# Exploring nanobody substitutions against a PqqD family protein

The target is a bacterial PqqD family protein: MEQYPLKSKDTAHRTLGEEAVVVNFQSSFFYHLNPVGTFIWEHCDGEHTVAQIAAALTAEYQVTTQEAAQDCRQFIGELVTEGLLNWRSPRES

The starting nanobody, numbered sequentially along its chain: QVQLVESGGGLVQAGGSLRLSCAASGSISRVNDRGWYRQAPGKQRELVATINTGGIEKYADSVKGRFTISRDNAKNTVYLQMNSLKPEDTAVYYCRHTESREFVSIEYWGQGTQVTVSS

The predicted pose of the binder on its target:
């Protein structure tokens, strides 16, 4: 089942250069993303599956397909747990 | 997620001492940096002291020699021993906990504890 990560409405973010800062309005916790994390975060728009984000990561950085898939799943899952991302339902074909 | 609870604040006369505690709970990384910040009315929040996982301590110049930060990793607690307190130390003291992960660094804050130093 393909899932589309989407930035939560309960967050604000700003990107300066290659790094983003995200704030969760409910907790007021701050999340400082490095360039790879920011790249993944910026693709979490509800229009990309996790697999598509991993493919984009492989195209941008020197990582294997398997590493990119594992990194994206783990990182996106962490951000969902922190309330920064939600899962969007798959589109009907 | 990490939750922080500060305690140990209160009212004390100038020259006195207080010990602040900040207990962390939840999913806590073994590699974390801890610190104390303070904010007096009408002023910006300022650094007081930090301690990293390796035990390296740093202090604001205004508190050197009077304040000591320490940590008890078994209790996930950081302390601030405040000696020779001055009225200028009056502020809300906040505990900070920072965890670095592969793609994100997460900054957690406590709710604050009031320290009031009377002359």
């Amino acid at each position: 089942m393909e899932q589309y990560p989407l930035k939560s409405k309960d967050t604000a973010h700003r990107t300066l250069g290659e790094e983003a800062v995200v704030v969760n309005f409910q907790s007021s916790f701050f999340y400082h993303l490095n360039p790879v994390g920011t790249f993944i975060w910026e693709h979490c728009d509800g229009e990309h599956t996790v697999a598509q984000i991993a493919a984009a990561l492989t195209a941008e950085y020197q990582v294997t397909t398997q590493e990119a898939a594992q990194d994206c799943r783990q990182f996106i899952g962490e951000l969902v747990t922190e309330g920064l991302l939600n899962w969007r339902s798959p589109r009907e074909s | 997620q990490v939750q922080l609870v500060e305690s140990g604040g209160g009212l004390v006369q100038a020259g006195g001492s207080l010990r602040l505690s900040c207990a962390a709970s939840g999913s806590i990384s073994r590699v974390n940096d801890r610190g104390w910040y303070r904010q007096a009315p009408g002023k910006q929040r300022e650094l007081v002291a930090t301690i990293n996982t390796g035990g390296i301590e740093k202090y604001a110049d205004s508190v050197k020699g009077r304040f000591t930060i320490s940590r008890d990793n078994a209790k996930n607690t950081v302390y601030l021993q405040m000696n020779s307190l001055k009225p200028e130390d009056t502020a809300v003291y906040y505990c900070r906990h920072t965890e670095s992960r592969e793609f994100v660094s997460i900054e957690y804050w406590g709710q604050g504890t009031q320290v009031t130093v009377s002359s």

All structures and changes in binding here come from computation, not from experiments.

## Trial 1: Y108Q

Tyr108, in the binder's CDR3 loop, rests against the target's Phe29. At a quick pass, the prediction is that Y108Q helps binding.

Glutamine keeps that contact, and the binder's Ile106 now reaches Phe29 too, perhaps because the slimmer side chain leaves room. This becomes the parent sequence.

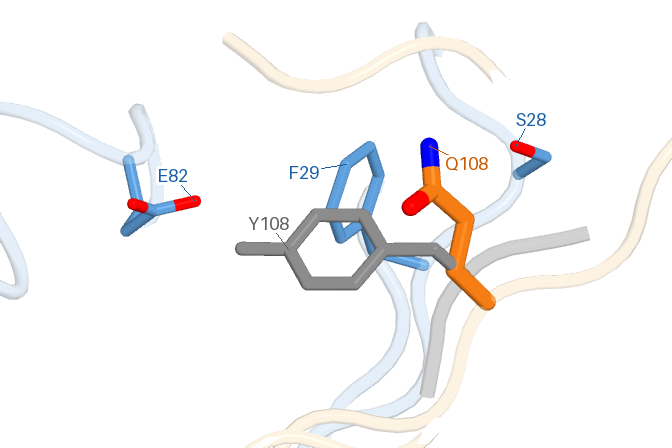
Y108Q near the target's Ser28, Phe29 and Glu82, with the old side chain gray, the new one orange and target residues blue. The close-ups each come from a single predicted structure, whose polar contacts are dashed; the text goes by what most predictions agree on, which may be fewer bonds.

## Trial 2: R101L and Q108Y

The binder's Arg101 forms salt bridges with the target's Glu78 and Glu82, while Gln108 touches Phe29. Swap in R101L and Q108Y, and predicted binding ends up far weaker.

Leucine only grazes Glu78, and Ile106 loses Phe29. A greasy side chain may suit this acidic patch poorly, though both substitutions could contribute. Neither is kept.

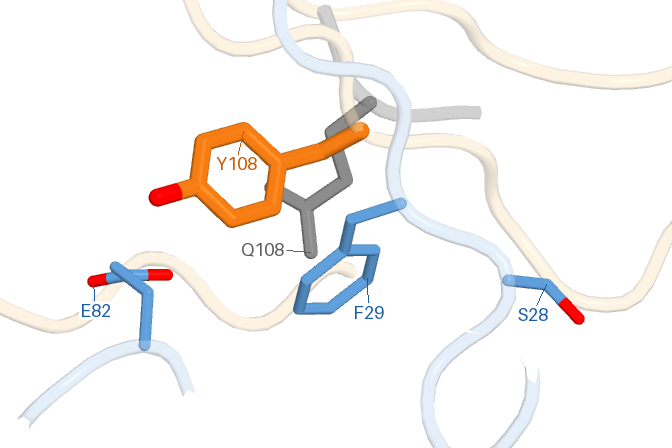
Q108Y beside the target's Ser28, Phe29 and Glu82.

## Trial 3: V104M and S105L

The binder's Val104 sits against the target's Tyr31, Leu33 and Phe75, and Ser105 makes a backbone hydrogen bond with His32. Modelled binding by the V104M/S105L variant surpasses that of the parent sequence.

Methionine trades Tyr31 for Leu79, while leucine keeps the backbone bond and also leans on His32. Either could help by burying more nonpolar surface. Both carry forward.

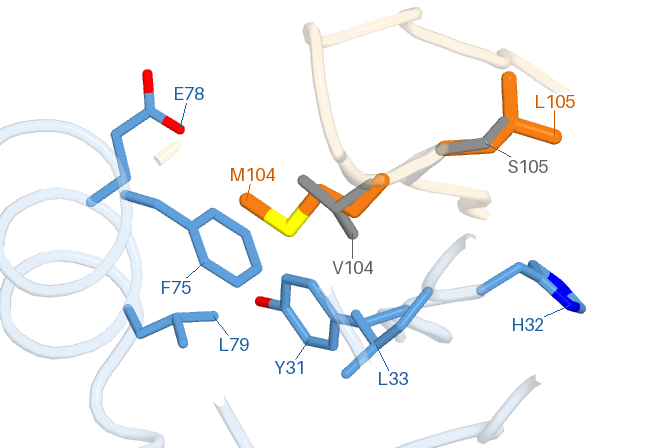
V104M and S105L among the target's Tyr31, His32, Leu33, Phe75 and Leu79.

## Trial 4: M104N and I106R

The binder's Met104 touches the target's Leu33, Phe75 and Leu79, and Ile106 lies against Phe29 and Tyr31. With M104N and I106R installed, the binder is expected to prove far inferior.

No reliable bound structure emerges. Polar and charged groups plausibly make poor partners for these hydrophobic surfaces. The parent sequence stays.

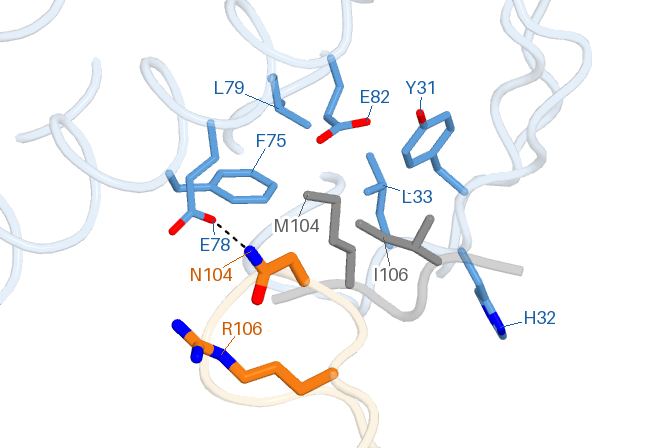
M104N and I106R near the target's Tyr31, Leu33, Phe75 and Leu79.

## Trial 5: L105N and I106Y

The binder's Leu105 covers the target's His32, and Ile106 contacts Phe29 and Tyr31. On a first look, L105N with I106Y seems to hurt predicted binding badly.

The binder's placement is uncertain, so contacts offer no explanation. Asparagine is less hydrophobic and tyrosine bulkier, and either might matter. Both are dropped.

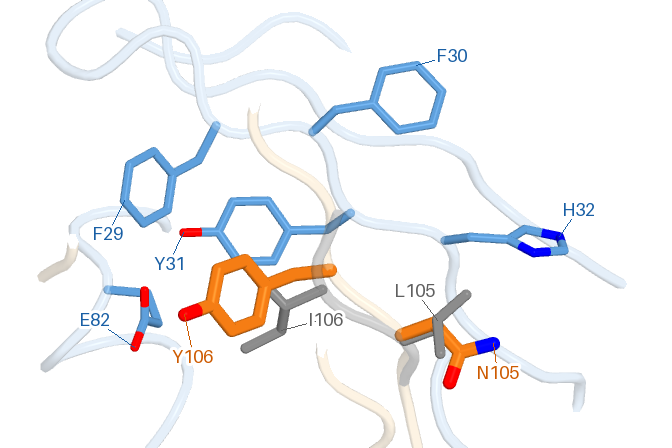
L105N and I106Y near the target's Phe29, Tyr31 and His32.

## Trial 6: F103K and L105N

The binder's Phe103 bonds to the backbone of the target's Asn34 and nestles against Val36, Gly37, Asp71 and Phe75. Leu105 leans on His32. Introduce F103K and L105N, and the binder comes out weaker in the prediction.

Lysine gains a salt bridge to Asp71 and reaches Ile40, but asparagine keeps only its backbone bond, and the binder's Arg101 loses its bridge to Glu78. The new charge pair apparently cannot cover the losses, and the parent sequence stands.

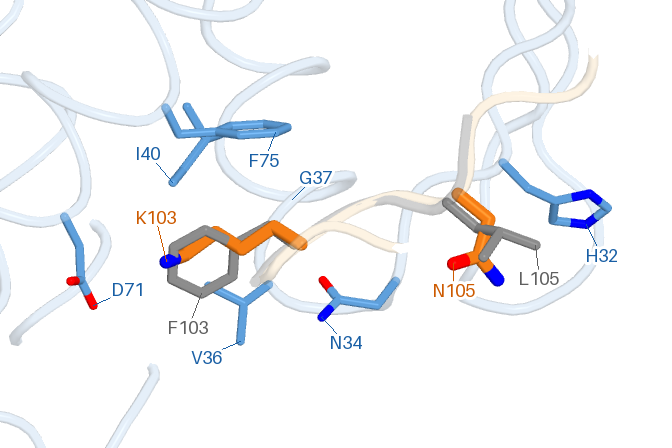
F103K and L105N with the target's His32, Asn34, Ile40, Asp71 and Phe75.

## Trial 7: L105D and I106T

The binder's Leu105 and Ile106 together cover the target's His32, Phe29 and Tyr31. Computed binding by the L105D/I106T variant trails far behind the parent sequence.

Aspartate holds the backbone bond without packing on His32, and threonine touches only Tyr31. Smaller, more polar side chains probably leave this surface poorly covered. Neither carries forward.

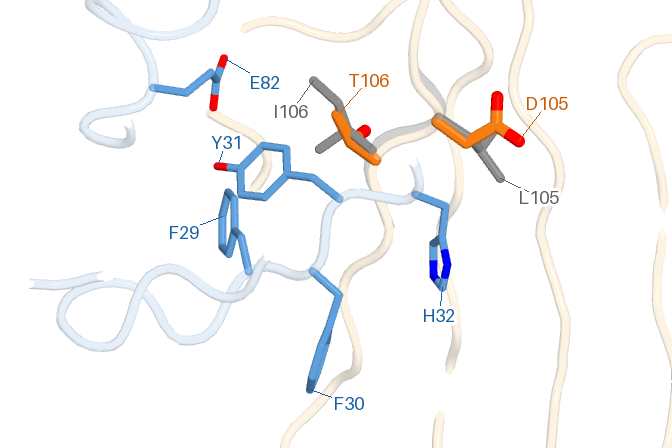
L105D and I106T beside the target's Phe29, Tyr31 and His32.

## Trial 8: R101Y and I106Y

The binder's Arg101 pairs with the target's Glu78 and Glu82, and Ile106 meets Phe29 and Tyr31. With R101Y and I106Y in place, the forecast is a much poorer binder.

No dependable complex is modelled. I106Y also appears in trial 5, which casts suspicion on it without isolating it. The parent sequence is unchanged.

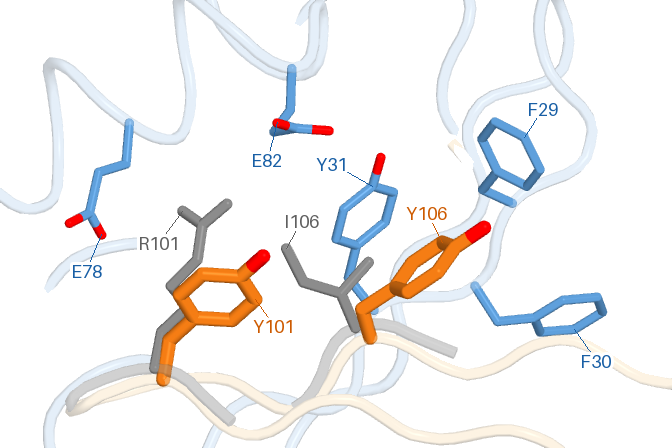
R101Y and I106Y near the target's Phe29, Tyr31, Glu78 and Glu82.

## Trial 9: F103G and I106R

The binder's Phe103 sits by the target's Val36 and Phe75, and Ile106 by Phe29 and Tyr31. A quick check predicts that F103G with I106R hurts binding.

The binder adopts a different pose, in which neither new residue holds a consistent contact. Losing hydrophobic anchors, along with glycine's flexibility, may unseat the loop. Both are discarded.

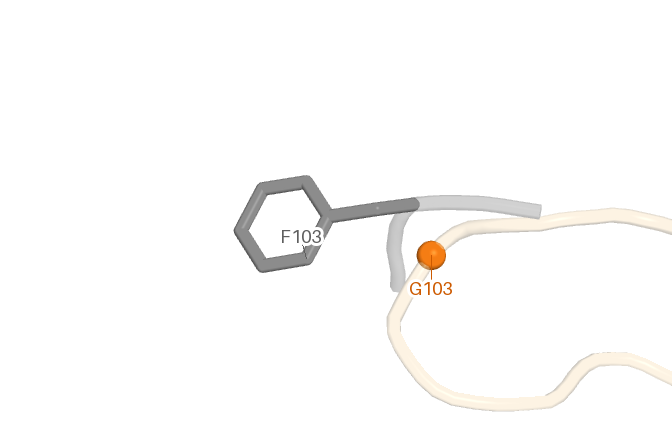
F103G, with the old binder overlaid on the new pose and no target residue near enough to draw.

## Trial 10: F103I and L105N

The binder's Phe103 and Leu105 bond to the backbone of the target's Asn34 and His32, and pack against those residues. Swap in F103I and L105N, and expected binding falls sharply.

The model finds no trustworthy placement. Branched isoleucine may substitute poorly for a flat ring, but L105N has accompanied other losses too. The parent sequence remains.

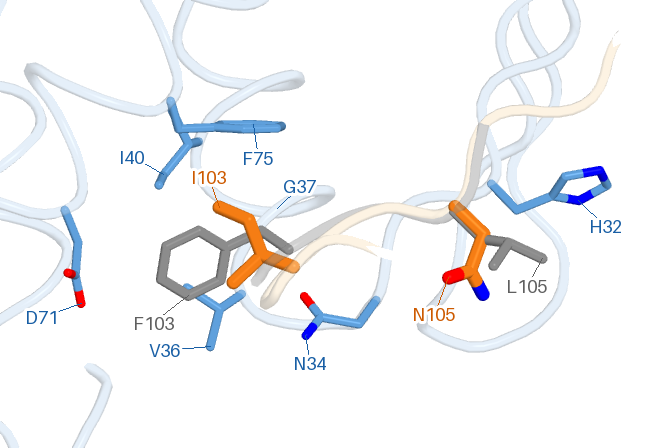
F103I and L105N near the target's His32, Asn34, Val36 and Phe75.

## Trial 11: R101H and L105Y

The binder's Arg101 bridges to the target's Glu78 and Glu82, while Leu105 rests on His32. Predicted binding by the R101H/L105Y variant resembles that of the parent sequence.

Histidine just brushes Glu78, while tyrosine covers His32 and adds a hydrogen bond to it. Either the salt bridges matter little or tyrosine offsets their loss. The pair is not adopted.

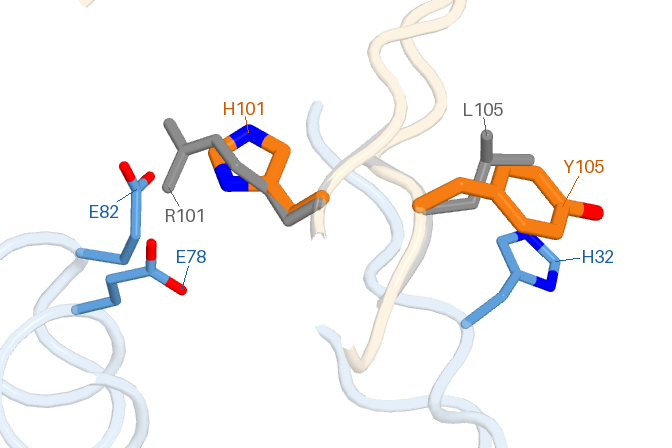
R101H and L105Y with the target's His32, Glu78 and Glu82.

## Trial 12: F103L and Q108H

The binder's Phe103 spans the target's Asn34, Val36, Gly37, Asp71 and Phe75, and Gln108 touches Phe29. With F103L and Q108H installed, the modelled binder proves inferior.

Histidine keeps Phe29, but leucine misses Asp71, and the binder's Glu102 loses its backbone hydrogen bond to Asn34. Leucine may underfill the site, though its effect is not isolated. Neither is retained.

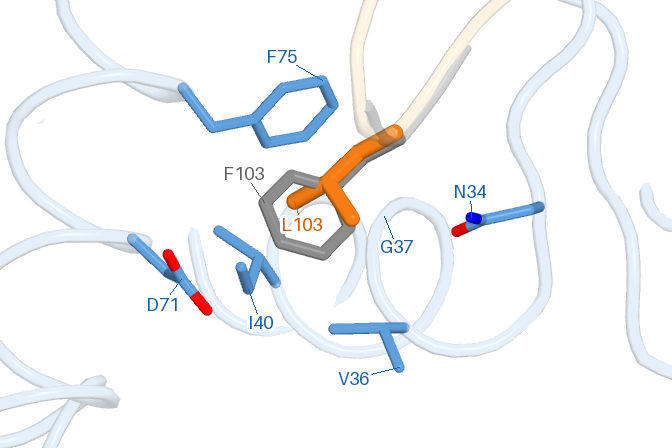
F103L among the target's Asn34, Val36, Gly37, Asp71 and Phe75.

## Trial 13: E107R

The binder's Glu107 pairs backbones with the target's Phe30 and hydrogen-bonds to His32. At first pass, E107R is predicted to hurt binding.

The backbone pairing survives, but the His32 bond disappears, and the binder's Leu105 stops packing there. Glutamate can accept a hydrogen bond from histidine, whereas arginine's side chain only donates, which likely explains the loss. Glu107 stays.

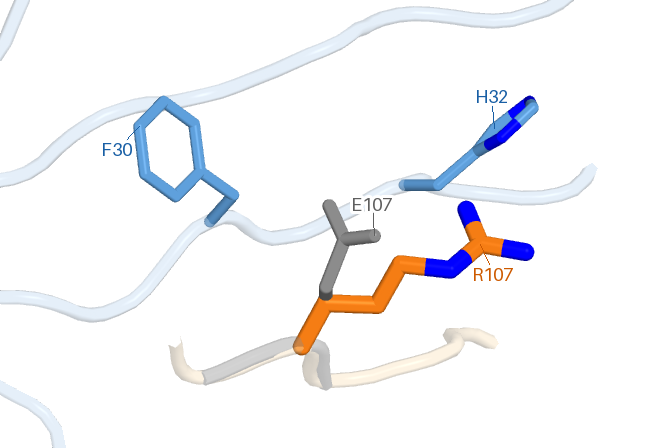
E107R next to the target's Phe30 and His32.

## Trial 14: Q108Y

The binder's Gln108 contacts the target's Phe29. Put in Q108Y alone, and computed binding ends up much like that of the parent sequence.

Tyrosine keeps Phe29. Elsewhere, the binder's Met104 gains Tyr31, Ile106 loses Phe29, and Arg101 loses its Glu82 bridge. Glutamine's earlier advantage thus seems to depend on context, and R101L becomes the likelier cause of the drop in trial 2. Gln108 is kept.

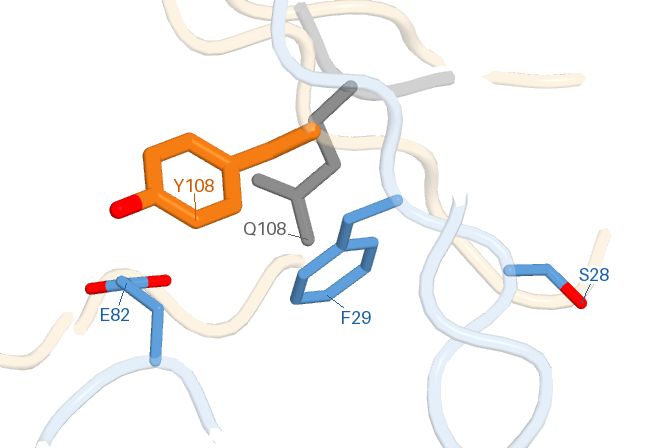
Q108Y alongside the target's Ser28, Phe29 and Glu82.

## Trial 15: M104Y and Q108I

The binder's Met104 lies against the target's Leu33, Phe75 and Leu79, with Gln108 on Phe29. Predicted binding by the M104Y/Q108I variant exceeds that of the parent sequence.

Tyrosine keeps methionine's partners, adds Tyr31 and hydrogen-bonds to Glu78, while isoleucine stays on Phe29. The gain comes despite Arg101 losing its salt bridges and Ile106 leaving Phe29. A ring with a polar tip plausibly suits this hydrophobic patch and its acidic rim, though isoleucine may share the credit. Both join the parent sequence.

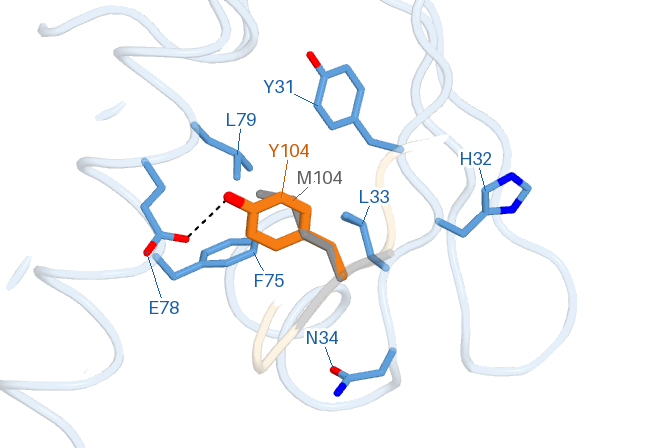
M104Y among the target's Tyr31, Leu33, Phe75, Glu78 and Leu79.

## Trial 16: Y104W and L105Y

The binder's Tyr104 covers the patch around the target's Phe75 and bonds to Glu78, while Leu105 rests on His32. With Y104W and L105Y in place, the binder is predicted to be far inferior.

Tryptophan keeps the Glu78 bond and extends to Glu82 and Leu84, and tyrosine adds a bond to His32. These richer contacts do not explain the drop. Since L105Y appears tolerated in trial 11, tryptophan's bulk is a possible cause. Both are dropped.

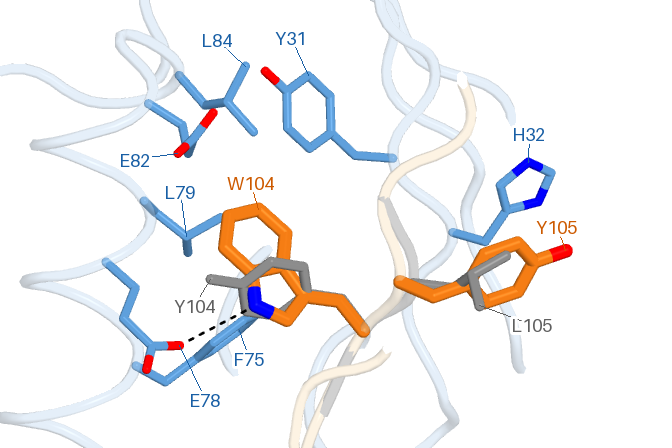
Y104W and L105Y with the target's His32, Phe75, Glu78, Glu82 and Leu84.

## Trial 17: E102K and Y104M

The binder's Glu102 makes a backbone hydrogen bond to the target's Asn34 and sits near the similarly charged Asp71. Tyr104 bonds to Glu78. On a quick look, E102K with Y104M seems neutral for predicted binding.

Lysine turns the like-charge pairing into a salt bridge, while methionine gives up Glu78. The effects may cancel, and the parent sequence stays.

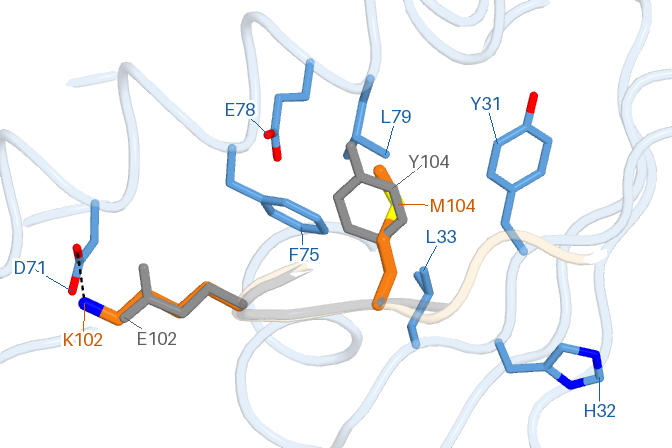
E102K and Y104M near the target's Tyr31, Asp71, Phe75 and Glu78.

## Trial 18: F103T and I108N

The binder's Phe103 contacts the target's Val36, Asp71 and Phe75, and Ile108 touches Phe29. Swap in F103T and I108N, and the prediction is a much weaker binder.

Threonine keeps the Asn34 backbone bond but misses Asp71, and asparagine still meets Phe29. Since polar glutamine is tolerated at 108, the missing ring is the likelier cause. Neither is kept.

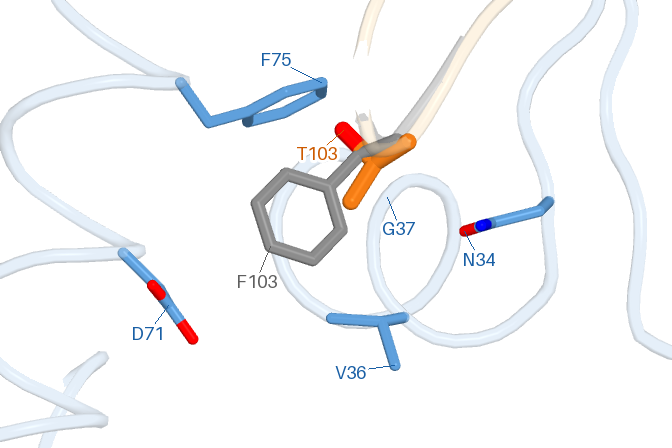
F103T beside the target's Asn34, Val36, Asp71 and Phe75.

## The final design

The best design comes from trial 15 and carries V104Y, S105L and Y108I: QVQLVESGGGLVQAGGSLRLSCAASGSISRVNDRGWYRQAPGKQRELVATINTGGIEKYADSVKGRFTISRDNAKNTVYLQMNSLKPEDTAVYYCRHTESREFYLIEIWGQGTQVTVSS

It is predicted to bind far better than the start, with a confidently modelled interface.

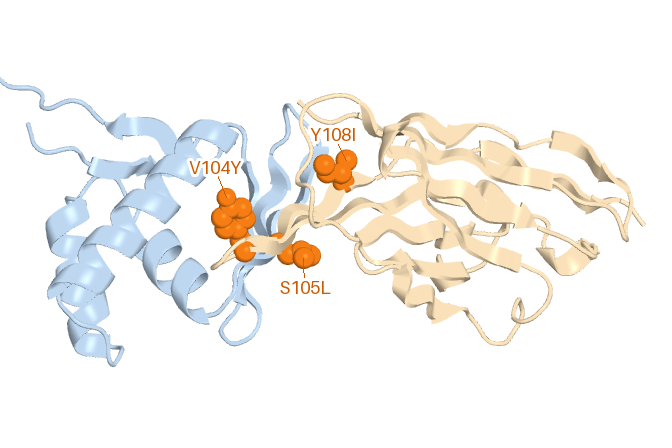
The final complex, with the target pale blue, the binder pale orange and side chains that differ from the start as orange spheres.

## What this target wants

The predictions favor a CDR3 running along the target's strand from Phe30 to Asn34, held by backbone hydrogen bonds from binder positions 103, 105 and 107.

On the binder, they favor phenylalanine at 103 against the target's Val36 and Phe75, and tyrosine at 104 to cover Leu33, Phe75 and Leu79 while bonding to Glu78. Leucine at 105 and glutamate at 107 suit His32, and isoleucine at 106 suits Tyr31. Position 108, against Phe29, is more permissive, and salt bridges from 101 appear dispensable.

The predictions disfavor replacing Phe103 or Ile106, small polar residues at 104 or 105, tryptophan at 104, leucine at 101 and arginine at 107. Most of these warnings rest on paired substitutions, and only E107R is tested alone.